A tyrosine on a beta strand, with a phenylalanine and a glutamine nearby and polar loops alongside, marks the site considered here on large ribosomal subunit protein uL18. The binder is a helical minibinder of 94 residues that meets this surface mainly through its second and third helices.

Target sequence: MRSSKLRFETRKARVRSKISKVSNRIRLSIFKSGKHIYAQVIDDKQSITIASASTLDKEIRQLKKSSCNVGTATKVGELIGERASLKGVQEVVFDKGGYKYHGVVKALADAARKKINF

Starting binder: SEKRIRVIEELLEAARNIYEIVKDKDKLSKKDTREIDELVEKYMDAIEEDEEVGRALISIIMRFGSGNKKAFRKGLKNLEELIEDLEEELEELQ

This is the structural model for those sequences.
């Protein structure tokens, strides 16, 4: 077992890193259901949603209700990027959760990157 | 107005039905997700009409889908508050 001094210093470093992360974070969060993909840009400090977009938006619903594909995900990404940018958001942390980074998740992210950095 | 009352009633029905799916859980199953999809699609026009409430409801759904138990519990609290707010607004308009 390492000495208690070493473990204390390790805990201190982790706490400082966690505080810094919280102070700098606006998140782009996604959820993919069976039929839809949803995106939100969230200010975690204020616990508010700054912008949202999904396959339920009128701009995207007209494309077709079969809705979790690369085409519609690209449109959701474009829309969330545009809406967040109009609200003054420049940088986010991408929170893909447990999804793998490919397909519709990648398409959404690539499109959003045209307007916001992550 | 009569249109506003109808929109609130539909949002409230959506929120209450989602609550019944999730109230005793800490994660969504595939069946739960399909049921929530059907509810969202059924009430899609109301969700779109009231952007603020619609956005709040979508945020709550995203918390349930996150795979994080803390986020799920927060989503439940937020959903309860949303239902209460909608009930109050409906009472004021009637």
């Amino acid at each position: 077992m390492r000495s208690s001094k070493l473990r204390f210093e390790t805990r201190k470093a982790r706490v400082r890193s966690k505080i810094s992360k919280v102070s700098n974070r606006i998140r782009l969060s996604i959820f993919k259901s069976g039929k839809h993909i949803y995106a939100q840009v969230i200010d975690d400090k204020q616990s508010i949603t700054i912008a949202s977009a999904s396959t339920l938006d009128k701009e995207i619903r007209q494309l077709k209700k079969s809705s979790c594909n690369v085409g519609t995900a690209t449109k959701v990404g474009e829309l969330i990027g545009e809406r967040a940018s109009l609200k003054g958001v420049q940088e986010v942390v991408f929170d893909k959760g447990g999804y793998k980074y490919h397909g519709v998740v990648k398409a959404l992210a690539d499109a959003a990157r045209k307007k916001i950095n992550f | 107005s009569e249109k506003r009352i109808r929109v609130i009633e539909e949002l409230l029905e959506a929120a209450r039905n989602i609550y019944e799916i999730v109230k005793d859980k800490d994660k969504l199953s595939k069946k739960d997700t399909r049921e929530i999809d059907e509810l969202v699609e059924k009430y899609m026009d109301a969700i779109e009409e009231d952007e603020e409430v619609g956005r709040a409801l979508i945020s709550i759904i995203m918390r349930f889908g996150s795979g994080n138990k803390k986020a799920f519990r927060k989503g439940l609290k937020n959903l309860e508050e949303l239902i209460e707010d909608l009930e109050e607004e409906l009472e004021e308009l009637q």

Every structure and effect described here comes from computer prediction, and none is measured. Each mutant is made from the best design so far, called the incumbent, and compared with it. Changes are always in the binder.

Problem: Is D37W expected to increase the affinity of the binder for the target?

Solution: No; a large decrease is expected. On helix 2, the binder's D37 hydrogen bonds to the target's S33 and the backbone of K35. With tryptophan, the binder cannot be placed reliably on the target. The bulky ring probably cannot stand in for a small polar group against this loop.

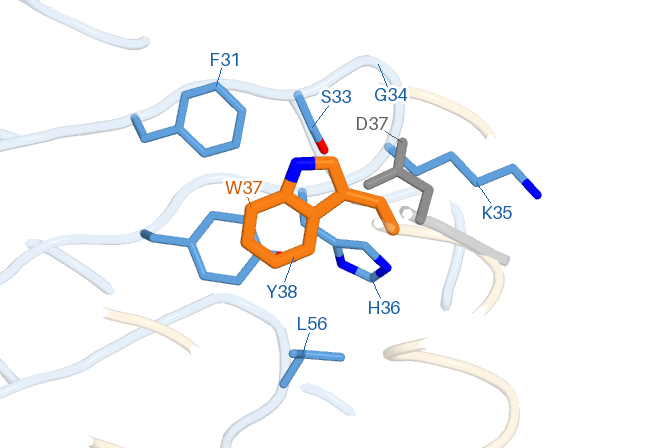
D37W laid onto the earlier pose near target S33, G34 and K35, with the old side chain gray, the new one orange and target residues blue. The close-ups each come from a single predicted structure, whose polar contacts are dashed; the description keeps to bonds found in a majority of the models.

Problem: Estimate whether E41S improves, impairs, or maintains binding.

Solution: It likely maintains binding. The binder's E41, on helix 2, forms a salt bridge with target K35 and a hydrogen bond with target H36. Serine keeps only the bond to H36, which suggests that the salt bridge adds little. The starting design remains the incumbent.

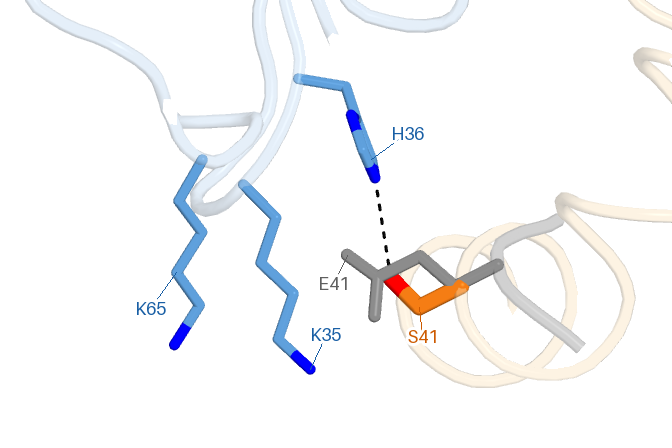
E41S beside target K35 and H36.

Problem: True or false: compared with the incumbent, S59N changes binding to the target very little.

Solution: False; predicted binding improves. Serine at this helix 3 position hydrogen bonds to target Q40, whereas asparagine bonds to target S52. The binder shifts, and its E41 loses the salt bridge to target K35. The longer amide may reach a better polar partner on the strands. S59N is carried forward.

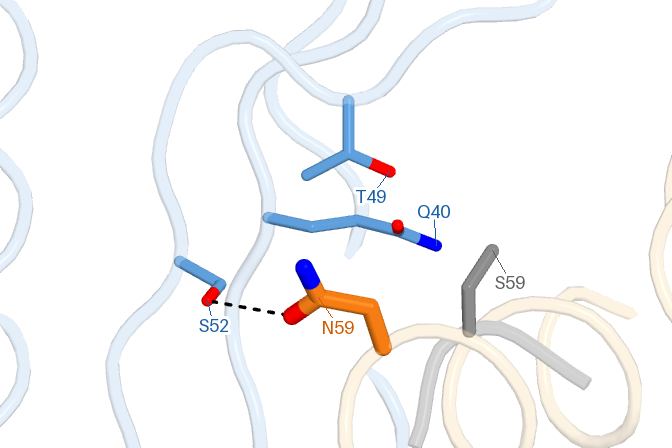
S59N with target Q40, T49 and S52.

Problem: Should I prioritize M62H when choosing which binders to make?

Solution: Yes, prioritize it; predicted binding rises sharply. On helix 3, methionine rests against target Y38, A39, Q40 and S52. Histidine gives up S52, extends the packing to target S29, I30 and F31, and hydrogen bonds to S29 and Q40. A compact ring with polar nitrogens seems well matched to this partly aromatic, partly polar surface.

As the pose adjusts, the binder's R55 gains a hydrogen bond to the backbone of target S52, its N59 gains a backbone hydrogen bond with target Q40, and its T33 moves from target F31 to S33. The incumbent is now S59N+M62H.

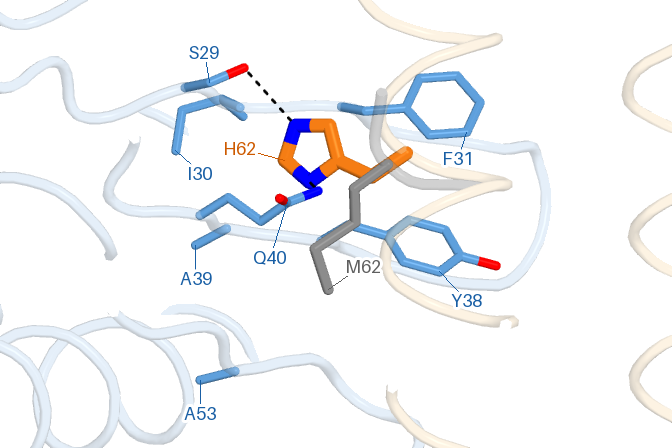
M62H among target S29, F31, Y38 and Q40.

Problem: Would you please tell me where the G65W mutant stands relative to the incumbent in binding the target?

Solution: Far behind, by prediction. The binder's G65, on helix 3, only grazes target F31. Tryptophan presses against that ring, but the binder moves. Despite some new contacts elsewhere, its T33 leaves target S33 and its I61 leaves target Y38. Glycine may be what lets the helix lie close.

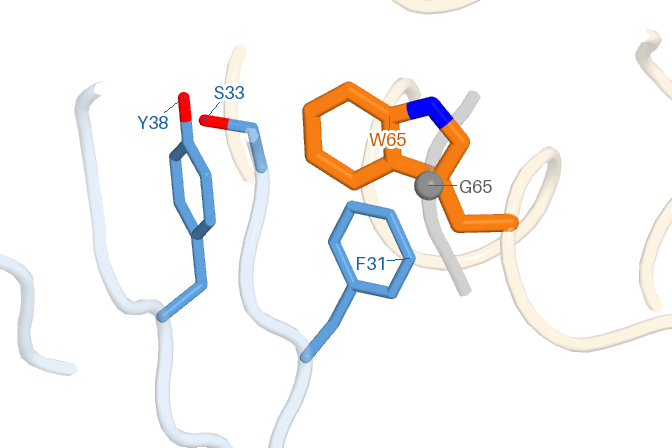
G65W near target F31, S33 and Y38.

Problem: Is E48F expected to raise the binder's affinity?

Solution: No; a decrease is expected. The binder's E48, on helix 2, lies against target K58 and forms a salt bridge with target R61. Phenylalanine contacts the target's L56 and R61 instead, while binder M44 loses touch with L56. Nonpolar contact apparently does not repay the loss of an acid beside these basic residues.

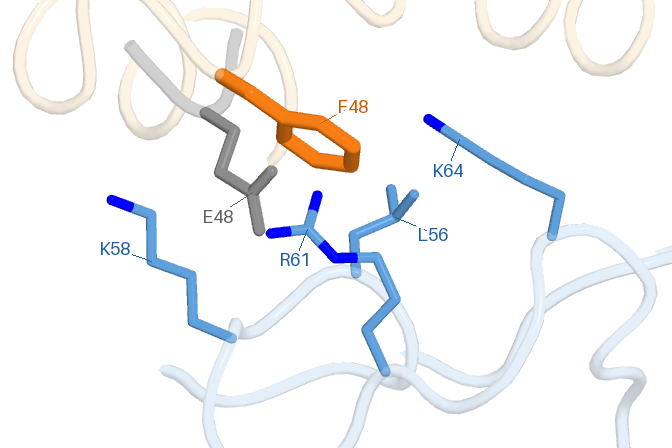
E48F alongside target L56, K58 and R61.

Problem: Estimate whether R55H strengthens, weakens, or preserves binding.

Solution: It likely weakens binding greatly. From helix 3, the binder's R55 hydrogen bonds to the side chain and backbone of target S52 and pairs with the charge of target D57. Histidine merely brushes D57, and the pose shifts. Arginine's reach and charge seem to outweigh any repulsion from the target's nearby R83.

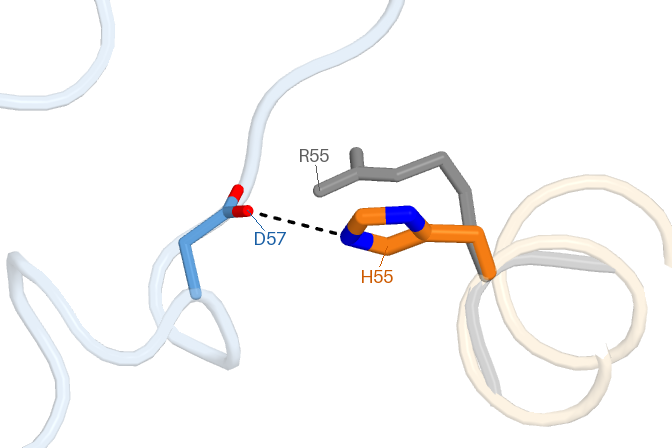
R55H near target D57, with the old binder laid onto the new pose.

Problem: True or false: D37N makes little difference to the incumbent's binding.

Solution: False; modelled binding deteriorates severely. In the incumbent, D37 hydrogen bonds to target S33 and the backbone of G34 and K35. Asparagine bonds only with S33, the binder shifts, and its I61 comes away from target Y38. Since the side chains are similar in size, the loop probably favors a charged carboxylate, whose oxygens both accept hydrogen bonds.

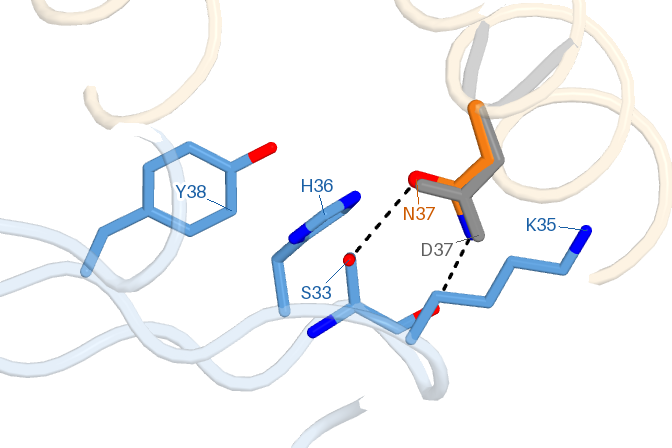
D37N by target S33, K35 and H36, with the old binder laid onto the new pose.

Problem: Should H62N be high on my list of binders to make?

Solution: No, deprioritize it; computed binding falls steeply. Asparagine hydrogen bonds to target Q40 and the backbone of A39, but lacks histidine's contacts with target S29, I30 and F31. The binder's R55 and N59 also lose their backbone hydrogen bonds with the target, although its L28 and T33 now touch target F31. Polar bonds alone do not appear to replace the ring's fit.

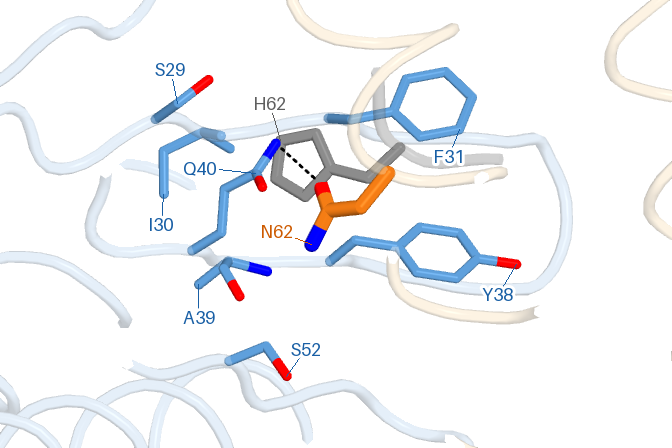
H62N among target S29, Y38, A39 and Q40.

Problem: Where does I58W stand against the incumbent in binding the target?

Solution: It is predicted to be far behind. The binder's I58, on helix 3, nestles against target Y38 and L56. Tryptophan retains these partners and adds target S54 and D57, so the contacts do not explain the loss. Its bulk may simply be awkward here.

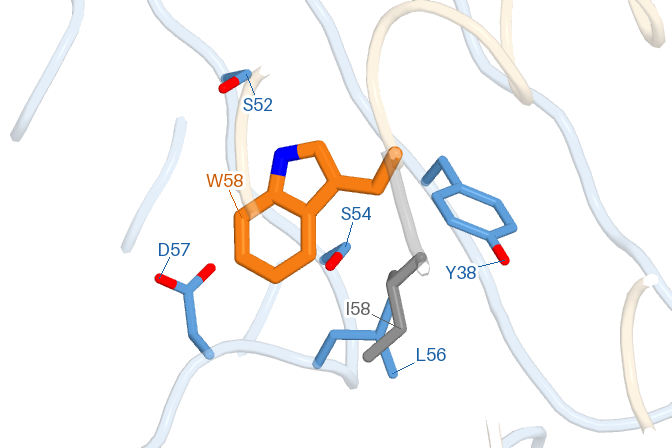
I58W with target Y38, S54, L56 and D57.

Problem: Is H62I expected to increase affinity for the target?

Solution: No; a decrease is expected. Isoleucine touches only target Y38 and Q40, and its side chain cannot hydrogen bond. The binder's N59 also loses hold of target Q40, and its I61 of target Y38. Reduced coverage of the strands is a plausible cause, though the contacts leave unclear why isoleucine costs less than asparagine.

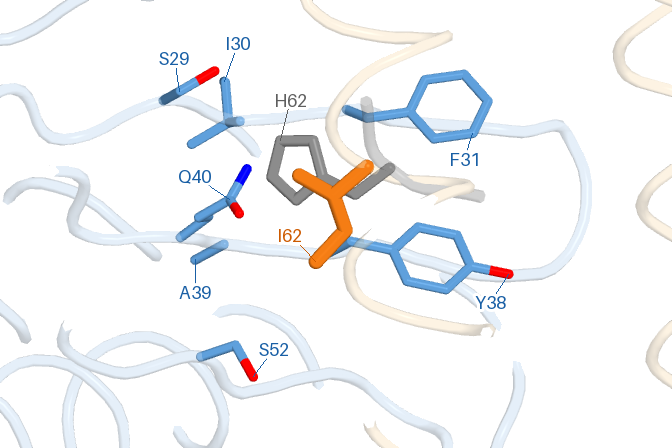
H62I facing target S29, F31, Y38 and Q40.

Problem: Estimate whether D37L improves, impairs, or maintains binding.

Solution: It likely impairs binding severely. Leucine is branched like aspartate but has no side-chain oxygens to bond with the target's S33 to K35 loop, and no dependable bound arrangement emerges. Together with the tryptophan and asparagine mutants, this points to a need for the carboxylate itself.

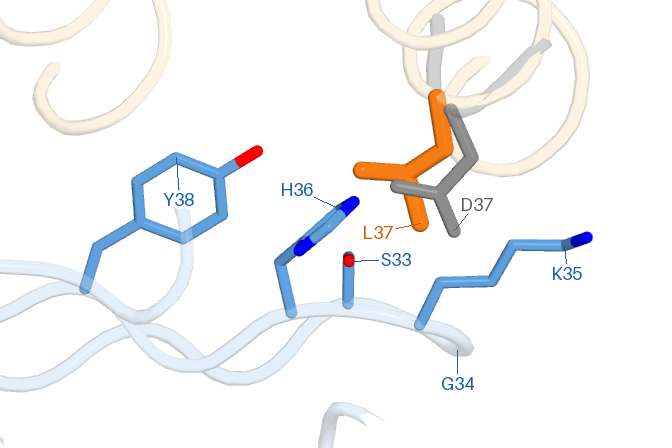
D37L laid onto the earlier pose beside target S33, G34 and K35.

Problem: True or false: relative to the incumbent, V40F leaves binding nearly unchanged.

Solution: False; predicted binding deteriorates. Valine and phenylalanine both meet target L56 from helix 2, but the binder sits differently with the larger residue. Its T33 gains contact with target F31, and its E41 trades the hydrogen bond to target H36 for a salt bridge to K35. Binder M44 and I61 part from target L56 and Y38, respectively. The ring seems to unsettle the packing around it.

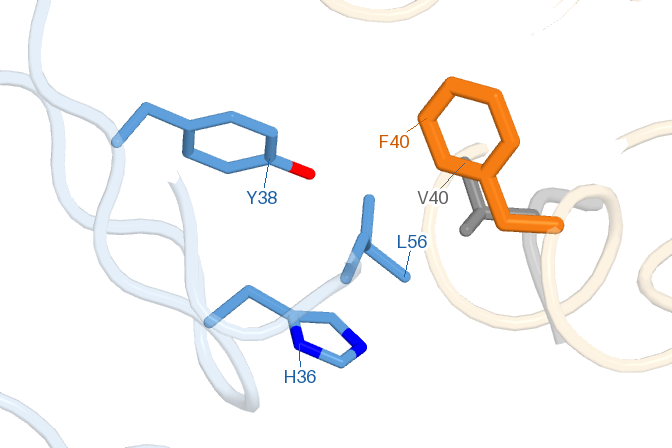
V40F near target H36, Y38 and L56.

Problem: Should I give H62Y priority among the binders to make?

Solution: No; predicted binding falls a long way. Tyrosine keeps the hydrogen bond to target S29 and reaches target I42, but loses the bond to Q40 and the packing against I30, A39 and Y38. In the altered pose, binder N59 also separates from target Q40. This ring is probably too long to sit as histidine does.

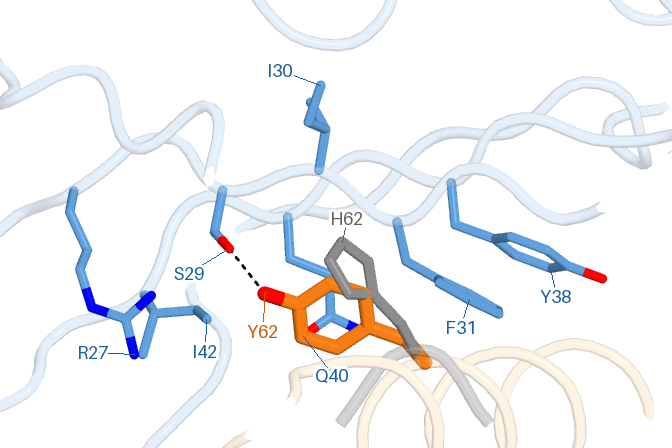
H62Y among target S29, F31, Q40 and I42.

Problem: Would you please tell me how N59T compares with the incumbent in binding the target?

Solution: It comes out behind in the prediction. Threonine preserves the backbone hydrogen bond with target Q40, but no longer rests against that residue or bonds to target S52. A salt bridge gained between binder D45 and target R61 does not make up the difference. Like serine, threonine may be too short to reach S52.

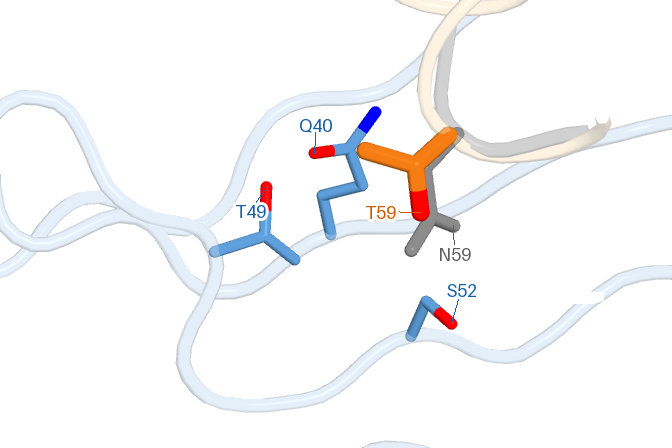
N59T beside target Q40, T49 and S52.

Problem: Is G65F expected to make the binder hold the target more tightly?

Solution: No; a large decrease in affinity is expected. Phenylalanine meets target F31, but the pose shifts and the binder's T33, D37 and I61 lose their packing against target S33, K35 and Y38, respectively. As with tryptophan, an aromatic group here appears to push the binder out of place.

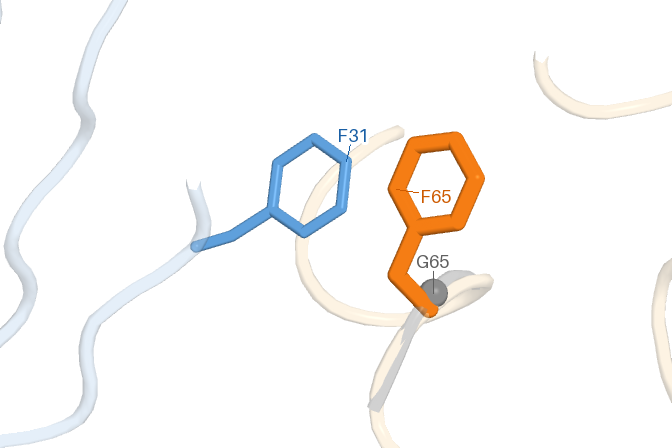
G65F next to target F31, with the old binder laid onto the new pose.

Problem: Estimate whether R63N helps binding, harms it, or leaves it as it is.

Solution: It likely helps. Arginine at this helix 3 position hydrogen bonds to target T49. Asparagine bonds instead to target Q40, which the binder's N59 and H62 already engage, and binder E41 gains contact with target K35. The shorter amide may round out the polar network around Q40. R63N is carried forward.

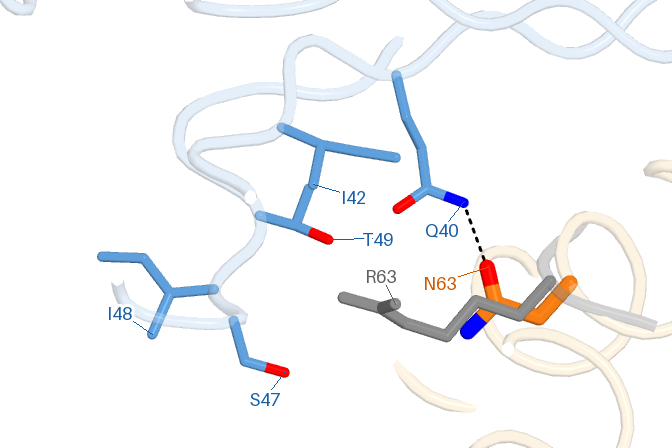
R63N with target Q40, I42 and T49.

The best design overall is S59N+M62H+R63N, which is predicted to bind far better than the start and has a confidently modelled interface.

Final binder: SEKRIRVIEELLEAARNIYEIVKDKDKLSKKDTREIDELVEKYMDAIEEDEEVGRALINIIHNFGSGNKKAFRKGLKNLEELIEDLEEELEELQ

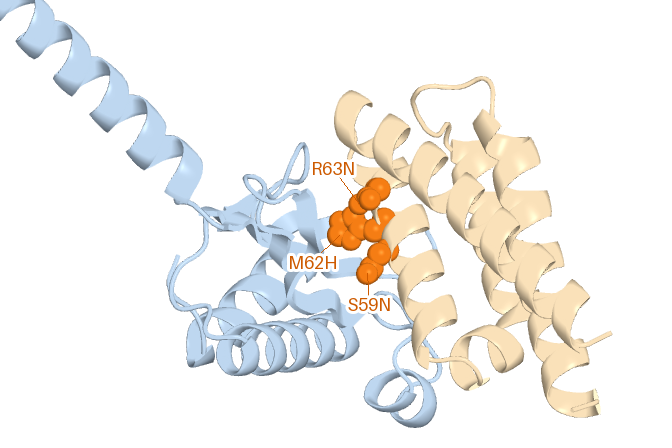
The whole final complex, with the target pale blue, the binder pale orange and the side chains of S59N+M62H+R63N as orange spheres.

The predictions favor a binder whose helix 3 meets the target's strands with closely fitting polar side chains. Histidine at 62 covers the surface around target F31 and Y38 while bonding to S29 and Q40, and asparagines at 59 and 63 engage target S52 and Q40. Arginine at 55 supplies the length and charge to reach target S52 and D57.

On helix 2, they favor aspartate at 37 for the target's S33 to K35 loop and glutamate at 48 for target R61, while position 41 accepts serine as readily as glutamate. Modest aliphatic residues, valine at 40 and isoleucine at 58, suit the patch around target L56, and glycine suits position 65 opposite target F31.

They argue against large aromatic residues at binder positions 40, 58 and 65, against giving up the charges at 37, 48 and 55, and against methionine, asparagine, isoleucine or tyrosine at 62. On this surface, a bigger side chain can touch more of the target and still lower predicted binding.